# A nanobody against archease, one mutant at a time

The target was archease, a small protein known for assisting the RNA ligase RtcB.

Target sequence: MRWEETEHTADVGIRAYGQTAGELFANAAEGMFSLVADLDGVRPVGEVEVRVTADDAPSLLVKWLSDLLYLHETEHLLFRSFDVRIEGTSLQGKARGEAIDKERHELKLVIKAVTYHRLSVDLERGVAEIIFDI

The binder was a 121-residue nanobody with three binding loops, CDR1 to CDR3. Residues are numbered sequentially along each chain, not by an antibody scheme.

Starting nanobody: QVQLVESGGGLVQAGDSLRLSCAASGLTLSKYVMGWFRQAPGREREFVASIWWSDGETYGTDSVKGRFAISRDNAKNTMYLQMNSLKPEDTAVYYCAAKKSTSGINDFDYWGQGTQVTVSS

In silico complex, binder last:
Amino acid sequence: MRWEETEHTADVGIRAYGQTAGELFANAAEGMFSLVADLDGVRPVGEVEVRVTADDAPSLLVKWLSDLLYLHETEHLLFRSFDVRIEGTSLQGKARGEAIDKERHELKLVIKAVTYHRLSVDLERGVAEIIFDI
Amino acid sequence: QVQLVESGGGLVQAGDSLRLSCAASGLTLSKYVMGWFRQAPGREREFVASIWWSDGETYGTDSVKGRFAISRDNAKNTMYLQMNSLKPEDTAVYYCAAKKSTSGINDFDYWGQGTQVTVSS
């Protein structure tokens, strides 16, 4: 299992899994975008690169997801596949997808922000929990 | 000069298989995403499948998923489309296309002239 939706009263969250930190962060991104759209129809024919650093793993995860969300909002992109390399608290990520096509893509939720609310990243267990502001 | 040359098309029966080839020249393919598109008479050209040359990531649309497989041969600078369980609705001109991997969301840059696939019932 790479990720799953978690139950909340007013917001939406995910729990992501990974055997490495890079895999965990990639699966978290997949989970976030699966809430935004049906990714089966998103063609991974374009790529963007994201480079971020942070003070700790939870902050690094928020920056990673927030940068992708920003690109989605400002460049009108959807992403379906992710490759993440983490060294310490530095991250180099690639996200593949395409421009939003309202005729082909099934959009779901609008995510306003990645939050720190009950945010957890457990690299030893390979589990992260994230709640999104909708 | 960039050239993409398709081959392997033809007339086949429903249920048959075909393998299309796209020989590429004039490109450093490790910097490209390669794709197959098709166009049936009176319809718009549609995306079929793609492969990232650098790491081999593939994708195919739902209509061909499980029946078509895209692959590459680095030594021959050649992309393939293995088409199994062909249906009459797969009848189209099939085009090879290439897009520079660093170009972001831009359209495919280079196109072949196409090869006809006709599937009779």
């Amino acid at each position: 299992m790479r990720w799953e939706e978690t139950e909340h009263t007013a917001d939406v969250g995910i729990r992501a899994y990974g055997q490495t930190a890079g895999e965990l962060f990639a699966n978290a991104a997949e989970g976030m975008f699966s809430l935004v759209a049906d990714l089966d129809g998103v063609r991974p024919v374009g790529e963007v690169e994201v480079r971020v650093t942070a003070d700790d793993a939870p902050s690094l995860l928020v920056k990673w997801l927030s940068d992708l969300l920003y690109l989605h909002e400002t460049e009108h992109l959807l992403f379906r596949s992710f490759d993440v390399r983490i060294e310490g608290t530095s991250l180099q990520g690639k996200a593949r997808g395409e421009a939003i096509d309202k005729e082909r893509h099934e959009l779901k939720l609008v995510i306003k922000a990645v939050t720190y609310h009950r945010l957890s990243v457990d690299l030893e267990r390979g589990v992260a929990e994230i709640i999104f502001d909708i | 000069q960039v050239q993409l040359v398709e081959s392997g098309g033809g007339l086949v029966q429903a249920g048959d298989s075909l393998r299309l080839s796209c020989a590429a020249s004039g490109l450093t393919l490790s910097k490209y995403v390669m794709g197959w598109f098709r166009q049936a008479p009176g319809r718009e050209r549609e995306f079929v499948a793609s492969i990232w040359w650098s790491d081999g990531e593939t994708y195919g649309t739902d209509s061909v998923k499980g029946r078509f497989a895209i692959s590459r041969d680095n030594a021959k600078n050649t992309m393939y489309l293995q088409m199994n369980s062909l249906k009459p609705e797969d009848t189209a001109v099939y085009y090879c296309a290439a897009k520079k991997s660093t170009s972001g969301i831009n359209d495919f840059d280079y196109w072949g002239q196409g090869t006809q696939v006709t599937v009779s019932s």

The site on archease comprised the stretch from Asp40 to Val48, much of it loop, and neighbouring strands bearing Arg80, Ser81 and Arg96. The nanobody's CDR2 lay against Pro44 and Arg96, while CDR3 and framework residue Phe47 met the target's Val45.

All structures and binding outcomes here were computed, and none was measured. Each mutant was made from, and compared with, the best design so far.

## 1. p.Trp52Ile + p.Thr102Lys + p.Ser103Asp

This triple mutant was predicted to impair binding severely. In CDR2, Trp52 had covered the target's Pro44 to Glu47 and Arg96, and hydrogen-bonded to the Pro44 backbone. Isoleucine is smaller and has no side-chain donor. The two CDR3 positions had made no lasting contact. No reliable complex emerged, and the loss could not be assigned to one mutation.

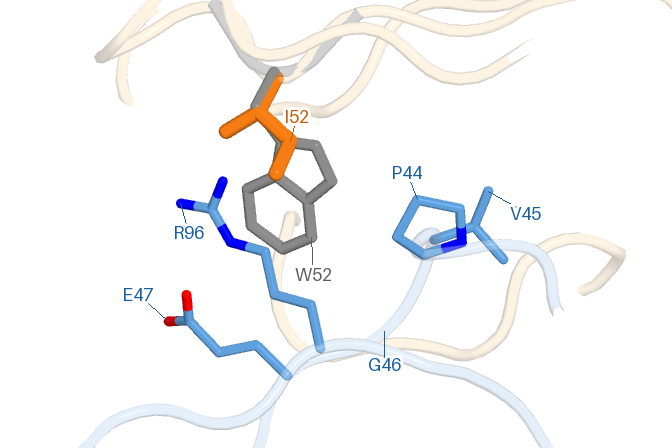
Nanobody p.Trp52Ile overlaid on the earlier pose, with the old side chain gray, the new one orange, and target residues Pro44 to Glu47 and Arg96 blue. The close-ups each come from a single predicted structure, whose polar contacts are dashed; the text follows the consensus of the predictions, so the two can differ.

## 2. p.Trp52Thr

With p.Trp52Thr alone, computed binding went down sharply. Threonine's short side chain could probably neither cover the same surface nor reach the target's Pro44 backbone, and the model found no convincing placement. The starting design therefore seemed to depend on its tryptophan.

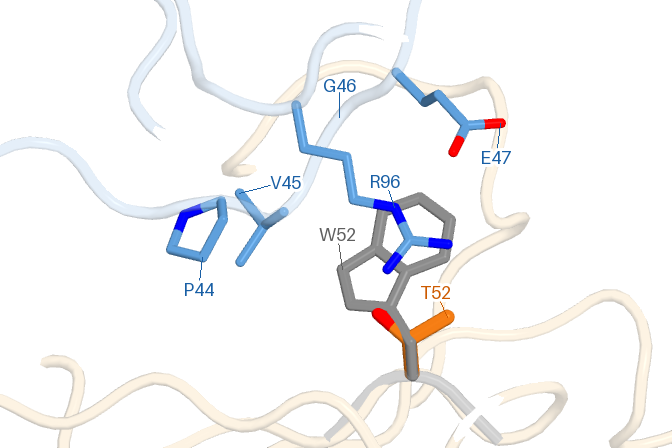
Nanobody p.Trp52Thr overlaid on the earlier pose, beside target Pro44 to Glu47 and Arg96.

## 3. p.Ser50Glu + p.Asp55Ser + p.Ser101Met

The modelled interaction got much weaker with these three mutations. Asp55 in CDR2 had formed a salt bridge with the target's Arg96, which uncharged serine cannot do. Ser50 in CDR2 and Ser101 in CDR3 had only grazed target Val45 and Glu47, respectively. Lost charge pairing or added bulk could have been responsible, but there was no dependable structure to inspect.

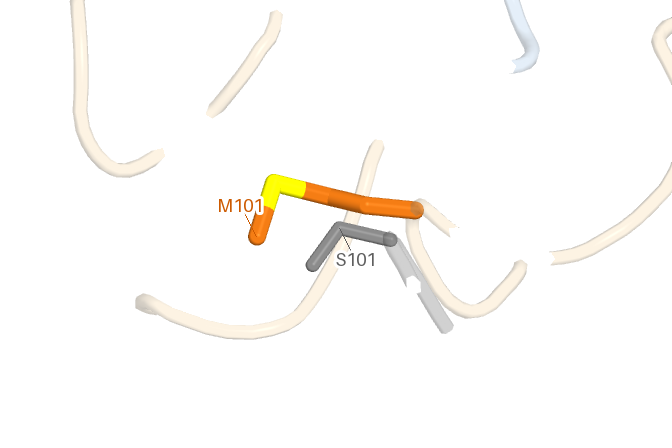
Nanobody p.Ser101Met overlaid on the earlier pose, with no target residue near enough to draw.

## 4. p.Ser54Arg + p.Asp55Ser + p.Phe108Val

This combination was expected to be a far weaker binder, and its position on the target was uncertain. In CDR2, it removed the acid paired with target Arg96 and added a potentially repulsive positive charge next door. It also shortened Phe108 in CDR3, which had rested against target Val45. Any of these could have contributed.

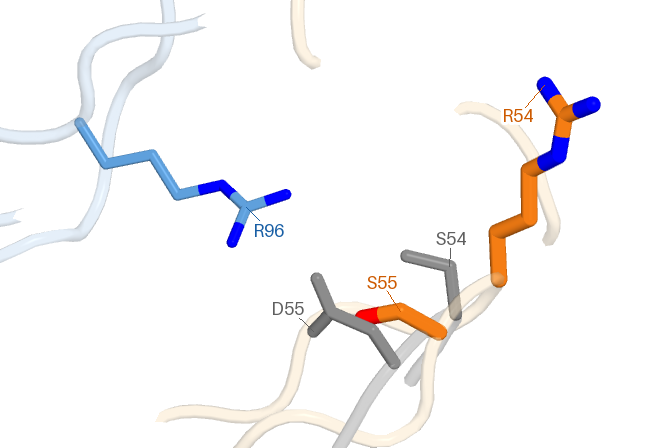
Nanobody p.Asp55Ser and p.Ser54Arg beside target Arg96.

## 5. p.Asp55Ser

On its own, p.Asp55Ser was predicted to be strongly deleterious. Without the carboxylate that paired with target Arg96, no trustworthy complex formed in the model. That suggested an important salt bridge, and this mutation alone could have accounted for the previous two results.

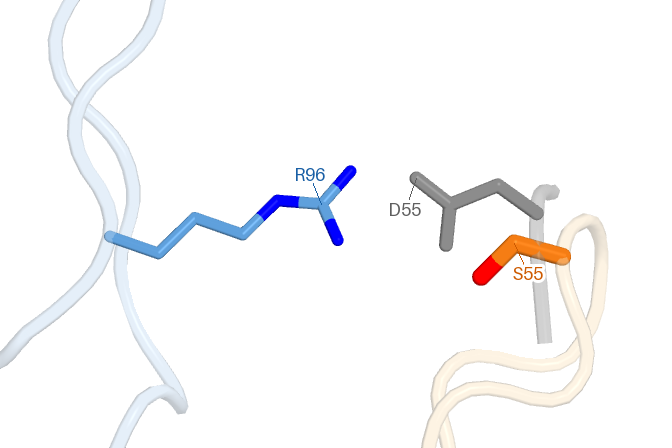
Nanobody p.Asp55Ser beside target Arg96.

## 6. p.Trp52Arg

Computed binding fell steeply with p.Trp52Arg. Arginine is long and can donate hydrogen bonds, but it lacks the broad ring that had lain over target Pro44 to Glu47, and it would bring positive charge near target Arg96. Length and a donor apparently did not suffice, as the nanobody found no settled position.

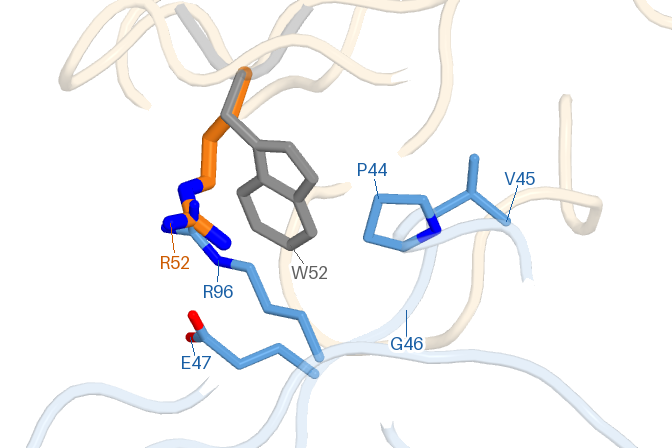
Nanobody p.Trp52Arg overlaid on the earlier pose, beside target Pro44 to Glu47 and Arg96.

## 7. p.Asp55Gln + p.Glu57Trp + p.Tyr59Trp

These CDR2 mutations were predicted to impair binding greatly. Both salt bridges to target Arg96 disappeared, along with the hydrogen bonds from Glu57 to target Ser81 and from Tyr59 to the target's Asp40 backbone.

The nanobody docked differently. Gln55 had no regular partner, Trp57 met target Val50, Asp67, Tyr70 and Leu71, and Trp59 lay against target Gly46 to Val48, Leu77 and Glu98. The large rings found new surface, but that evidently did not compensate.

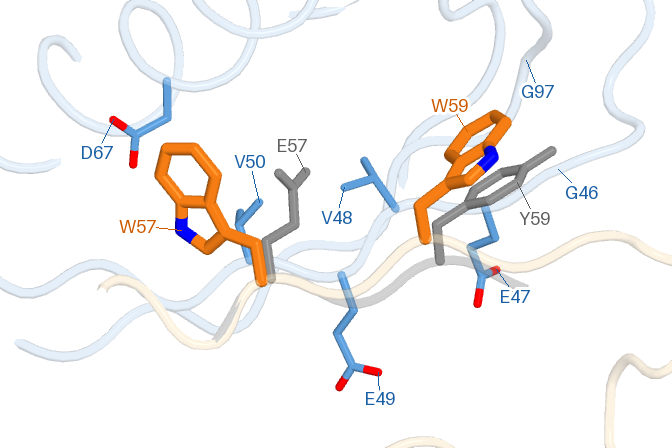
Nanobody p.Tyr59Trp and p.Glu57Trp, with the old binder overlaid on the new pose, near target Gly46 to Val50, Asp67 and Gly97.

## 8. p.Trp52Ile + p.Ser101Leu + p.Gly104Phe

The modelled interaction got much stronger with these three mutations, which were all carried forward. In CDR3, Gly104 had only skimmed the target, whereas Phe104 nestled against Gly46, Glu47, Val48, Leu77, Phe79, Gly97 and Glu98. Its ring suited the nonpolar side chains of this patch. Leu101 pressed against target Gly46 and Glu47 and made a backbone-to-backbone hydrogen bond with the latter.

Ile52 kept only the contact with target Arg96. Elsewhere, nanobody Val33 gained target Val45 and Glu57 gained target Pro44, while Phe47 lost Val45 and Ile105 lost Leu77 and Ala99. The new CDR3 contacts plausibly made Trp52 dispensable, though this mutant could not apportion the credit.

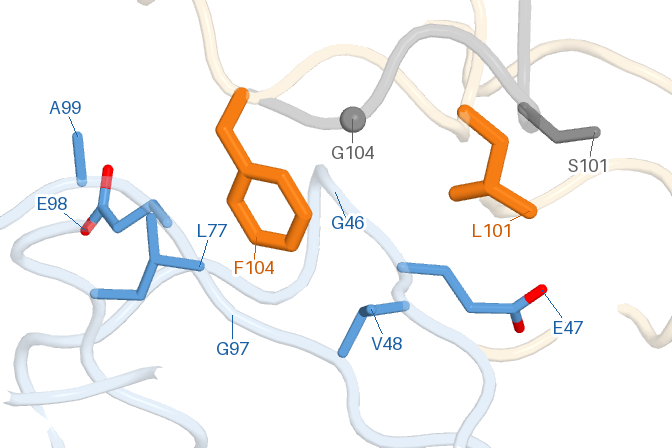
Nanobody p.Gly104Phe and p.Ser101Leu with target Gly46 to Val48, Leu77 and Gly97 to Ala99.

## 9. p.Lys99Phe

A much weaker binder was expected from p.Lys99Phe. In CDR3, Lys99 had leaned on target Val45 and hydrogen-bonded to its backbone. Phenylalanine is hydrophobic, but its rigid ring has no donor. Either the lost bond or a poor fit could explain why no credible complex was obtained.

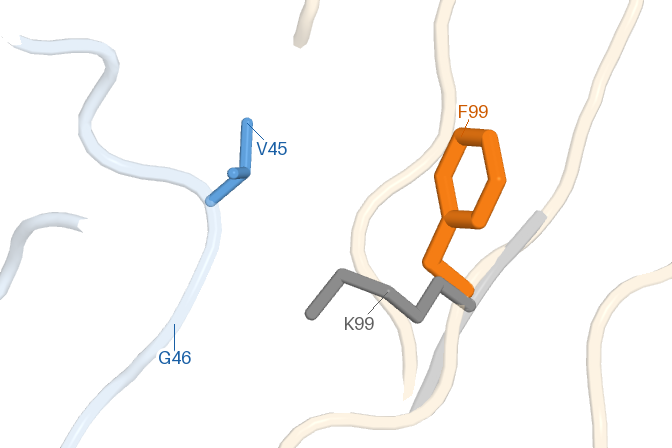
Nanobody p.Lys99Phe overlaid on the earlier pose, beside target Val45 and Gly46.

## 10. p.Glu57Leu

The mutation p.Glu57Leu was predicted to be roughly neutral and was not kept. Leucine preserved this CDR2 position's packing on target Pro44, but gave up the hydrogen bond to Ser81 and the salt bridge to Arg96. Those bonds seemed to add little net benefit here, perhaps because nanobody Asp55 remained to pair with the arginine.

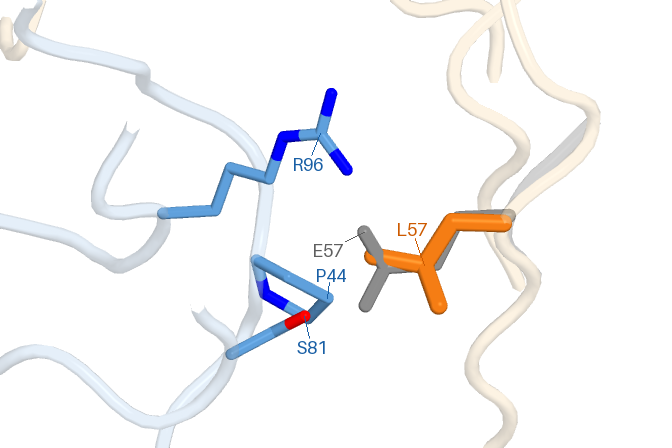
Nanobody p.Glu57Leu with target Pro44, Ser81 and Arg96.

## 11. p.Asn106Pro

Computed binding went up with p.Asn106Pro, and this mutant became the best design so far. The contacts did not explain the gain: Asn106 in CDR3 had just brushed target Ala99, and proline made no persistent contact. Proline restricts the backbone, so it may have steadied the loop carrying Phe104.

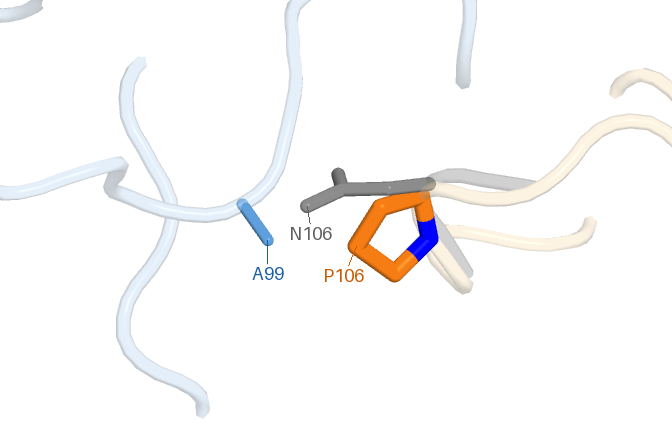
Nanobody p.Asn106Pro beside target Ala99.

## 12. p.Ile52Ser + p.Glu57Tyr + p.Thr102Asn

Together, these mutations were predicted to be highly deleterious. Ser52 lost the packing against target Arg96. Tyr57 touched target Pro44, Ser81 and Arg96 and kept the Ser81 hydrogen bond, but could not form the salt bridge. Asn102, like threonine, hardly reached target Glu47.

Nanobody Asp55 gained a salt bridge to target Lys94 but now sat near the like charges of Glu47 and Asp83. Tyr59 lost target Val42, and Leu101 lost target Gly46. The disturbance was widespread and could not be traced to one mutation.

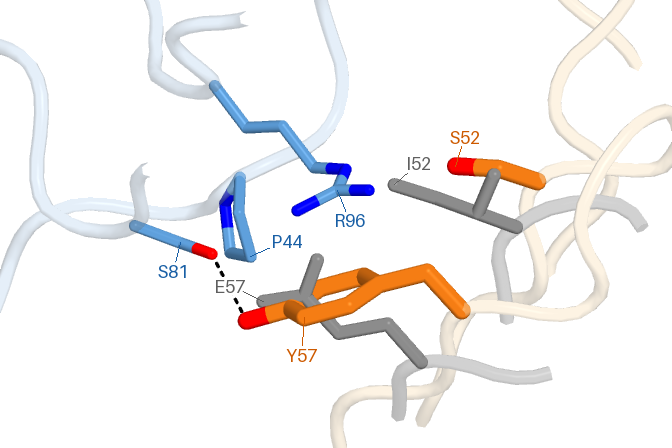
Nanobody p.Glu57Tyr and p.Ile52Ser with target Pro44, Ser81 and Arg96.

## 13. p.Tyr59Val + p.Lys99Tyr + p.Thr102Glu

With this trio, the modelled interaction got far weaker and no clear binding arrangement remained. Tyr59 had spanned target Val42 to Pro44 and Arg80 while bonding to the Asp40 backbone, a reach valine lacks. Lys99 was again exchanged for a ring, and Glu102 put an acid near target Glu47. Each was a plausible liability.

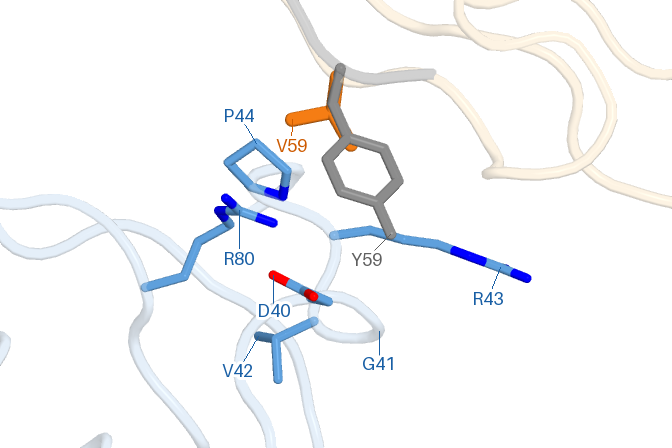
Nanobody p.Tyr59Val overlaid on the earlier pose, beside target Asp40 to Pro44 and Arg80.

## 14. p.Ile52Val + p.Tyr59Lys + p.Phe104Leu

This mutant was expected to be a much weaker binder. Val52 offered less surface to target Arg96, Lys59 replaced a ring with a positive charge near target Arg43 and Arg80, and Leu104 had less bulk for the patch around target Val48. The model could not place the nanobody reliably, and the effects could not be separated.

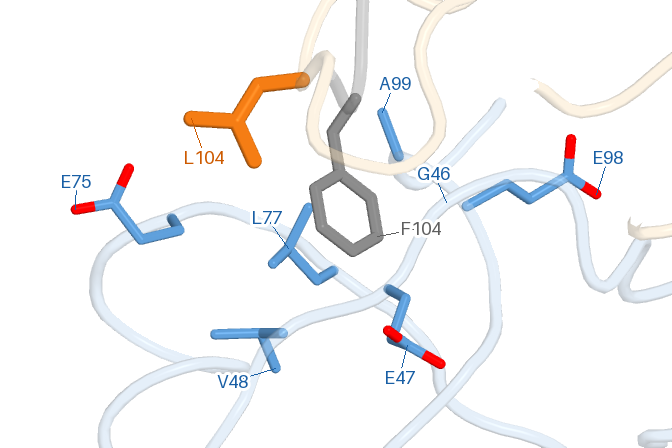
Nanobody p.Phe104Leu overlaid on the earlier pose, near target Gly46 to Val48, Glu75, Leu77, Glu98 and Ala99.

## 15. p.Phe104Val

Computed binding went down with p.Phe104Val. Of the broad patch the phenylalanine had covered, valine touched only target Leu77. Hydrophobicity alone was apparently insufficient, and the position also needed size and reach.

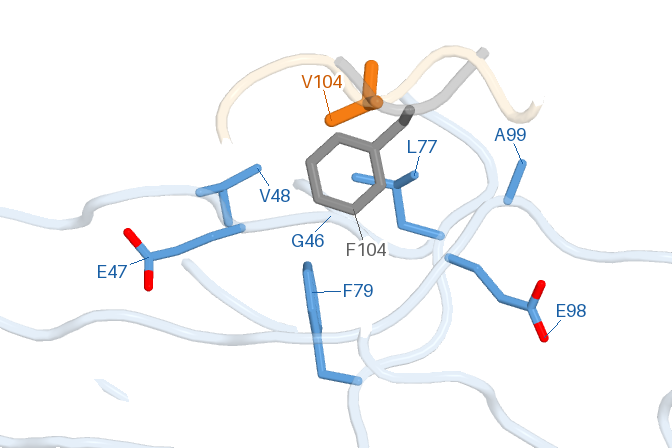
Nanobody p.Phe104Val with target Gly46 to Val48, Leu77, Phe79, Glu98 and Ala99.

## 16. p.Val33Ile + p.Ser50Pro + p.Leu101Tyr

These three mutations were predicted to impair binding heavily. Val33 in CDR1 had packed against target Val45, with Ser50 close by, and Leu101 had lain along target Gly46 and Glu47. Larger side chains may have crowded this stretch, or proline may have distorted the start of CDR2. Without a dependable structure, the cause stayed open.

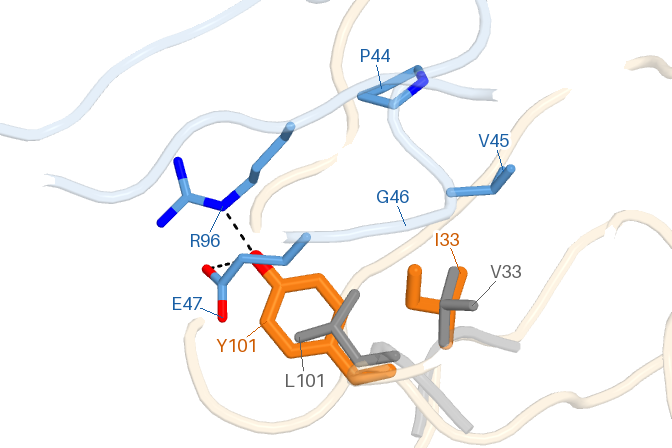
Nanobody p.Leu101Tyr and p.Val33Ile with target Pro44 to Glu47 and Arg96.

## 17. p.Leu101Val

The modelled interaction was essentially unchanged by p.Leu101Val, so leucine stayed. Valine lost the packing on target Gly46 and Glu47 but retained the backbone hydrogen bond to Glu47. Main-chain placement seemed to matter more here than leucine's extra length.

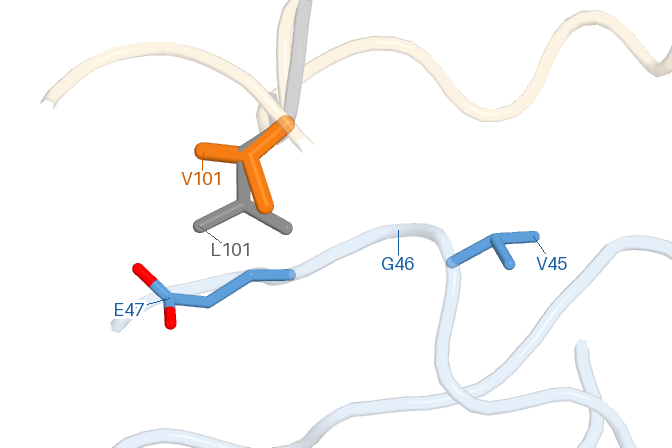
Nanobody p.Leu101Val with target Val45, Gly46 and Glu47.

## 18. p.Phe104Gly

The reversion p.Phe104Gly was predicted to be strongly deleterious. Glycine scarcely touched target Leu77, and nanobody Lys99 also lost its packing on target Val45. This single change isolated Phe104 as a major contributor. Computed binding fell from phenylalanine to valine to glycine, consistent with progressively less coverage of the patch.

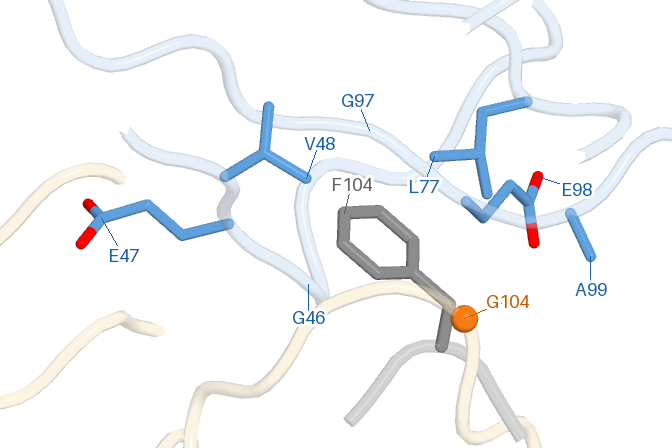
Nanobody p.Phe104Gly with target Gly46 to Val48, Leu77 and Gly97 to Ala99.

## The final design and what the target favored

The best design overall was mutant 11, carrying p.Trp52Ile + p.Ser101Leu + p.Gly104Phe + p.Asn106Pro. It was expected to be a far stronger binder than the starting nanobody, and its interface was modelled with confidence.

Final nanobody: QVQLVESGGGLVQAGDSLRLSCAASGLTLSKYVMGWFRQAPGREREFVASIIWSDGETYGTDSVKGRFAISRDNAKNTMYLQMNSLKPEDTAVYYCAAKKLTSFIPDFDYWGQGTQVTVSS

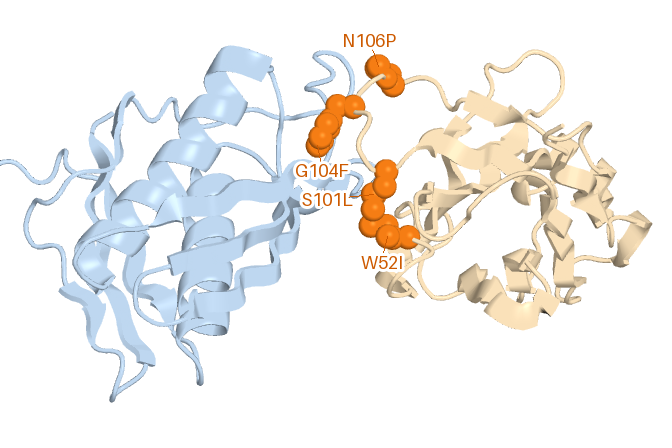
The final complex, with archease pale blue, the nanobody pale orange, and side chains that differ from the start as orange spheres.

The predictions favored a large aromatic side chain at nanobody position 104, covering the patch around target Val48, Leu77 and Phe79. They also favored Lys99 bonding to the target's Val45 backbone, proline at 106, and Asp55 facing target Arg96, although Asp55 was tested alone only in the starting design.

In the final model, nanobody Val33, Phe47 and Phe108 surrounded target Val45, and Tyr59 covered target Val42 to Pro44 and Arg80. None was mutated alone, so their importance rested mainly on contacts. Position 57 accepted glutamate or leucine, and position 101 accepted leucine or valine, both keeping the backbone bond to target Glu47. Position 52 appeared to depend on context: tryptophan was favored at the start, and isoleucine served alongside the remodelled CDR3.

The predictions argued against shrinking Phe104, putting a ring at position 99, removing the charge at 55, or replacing Trp52 without compensating contacts elsewhere.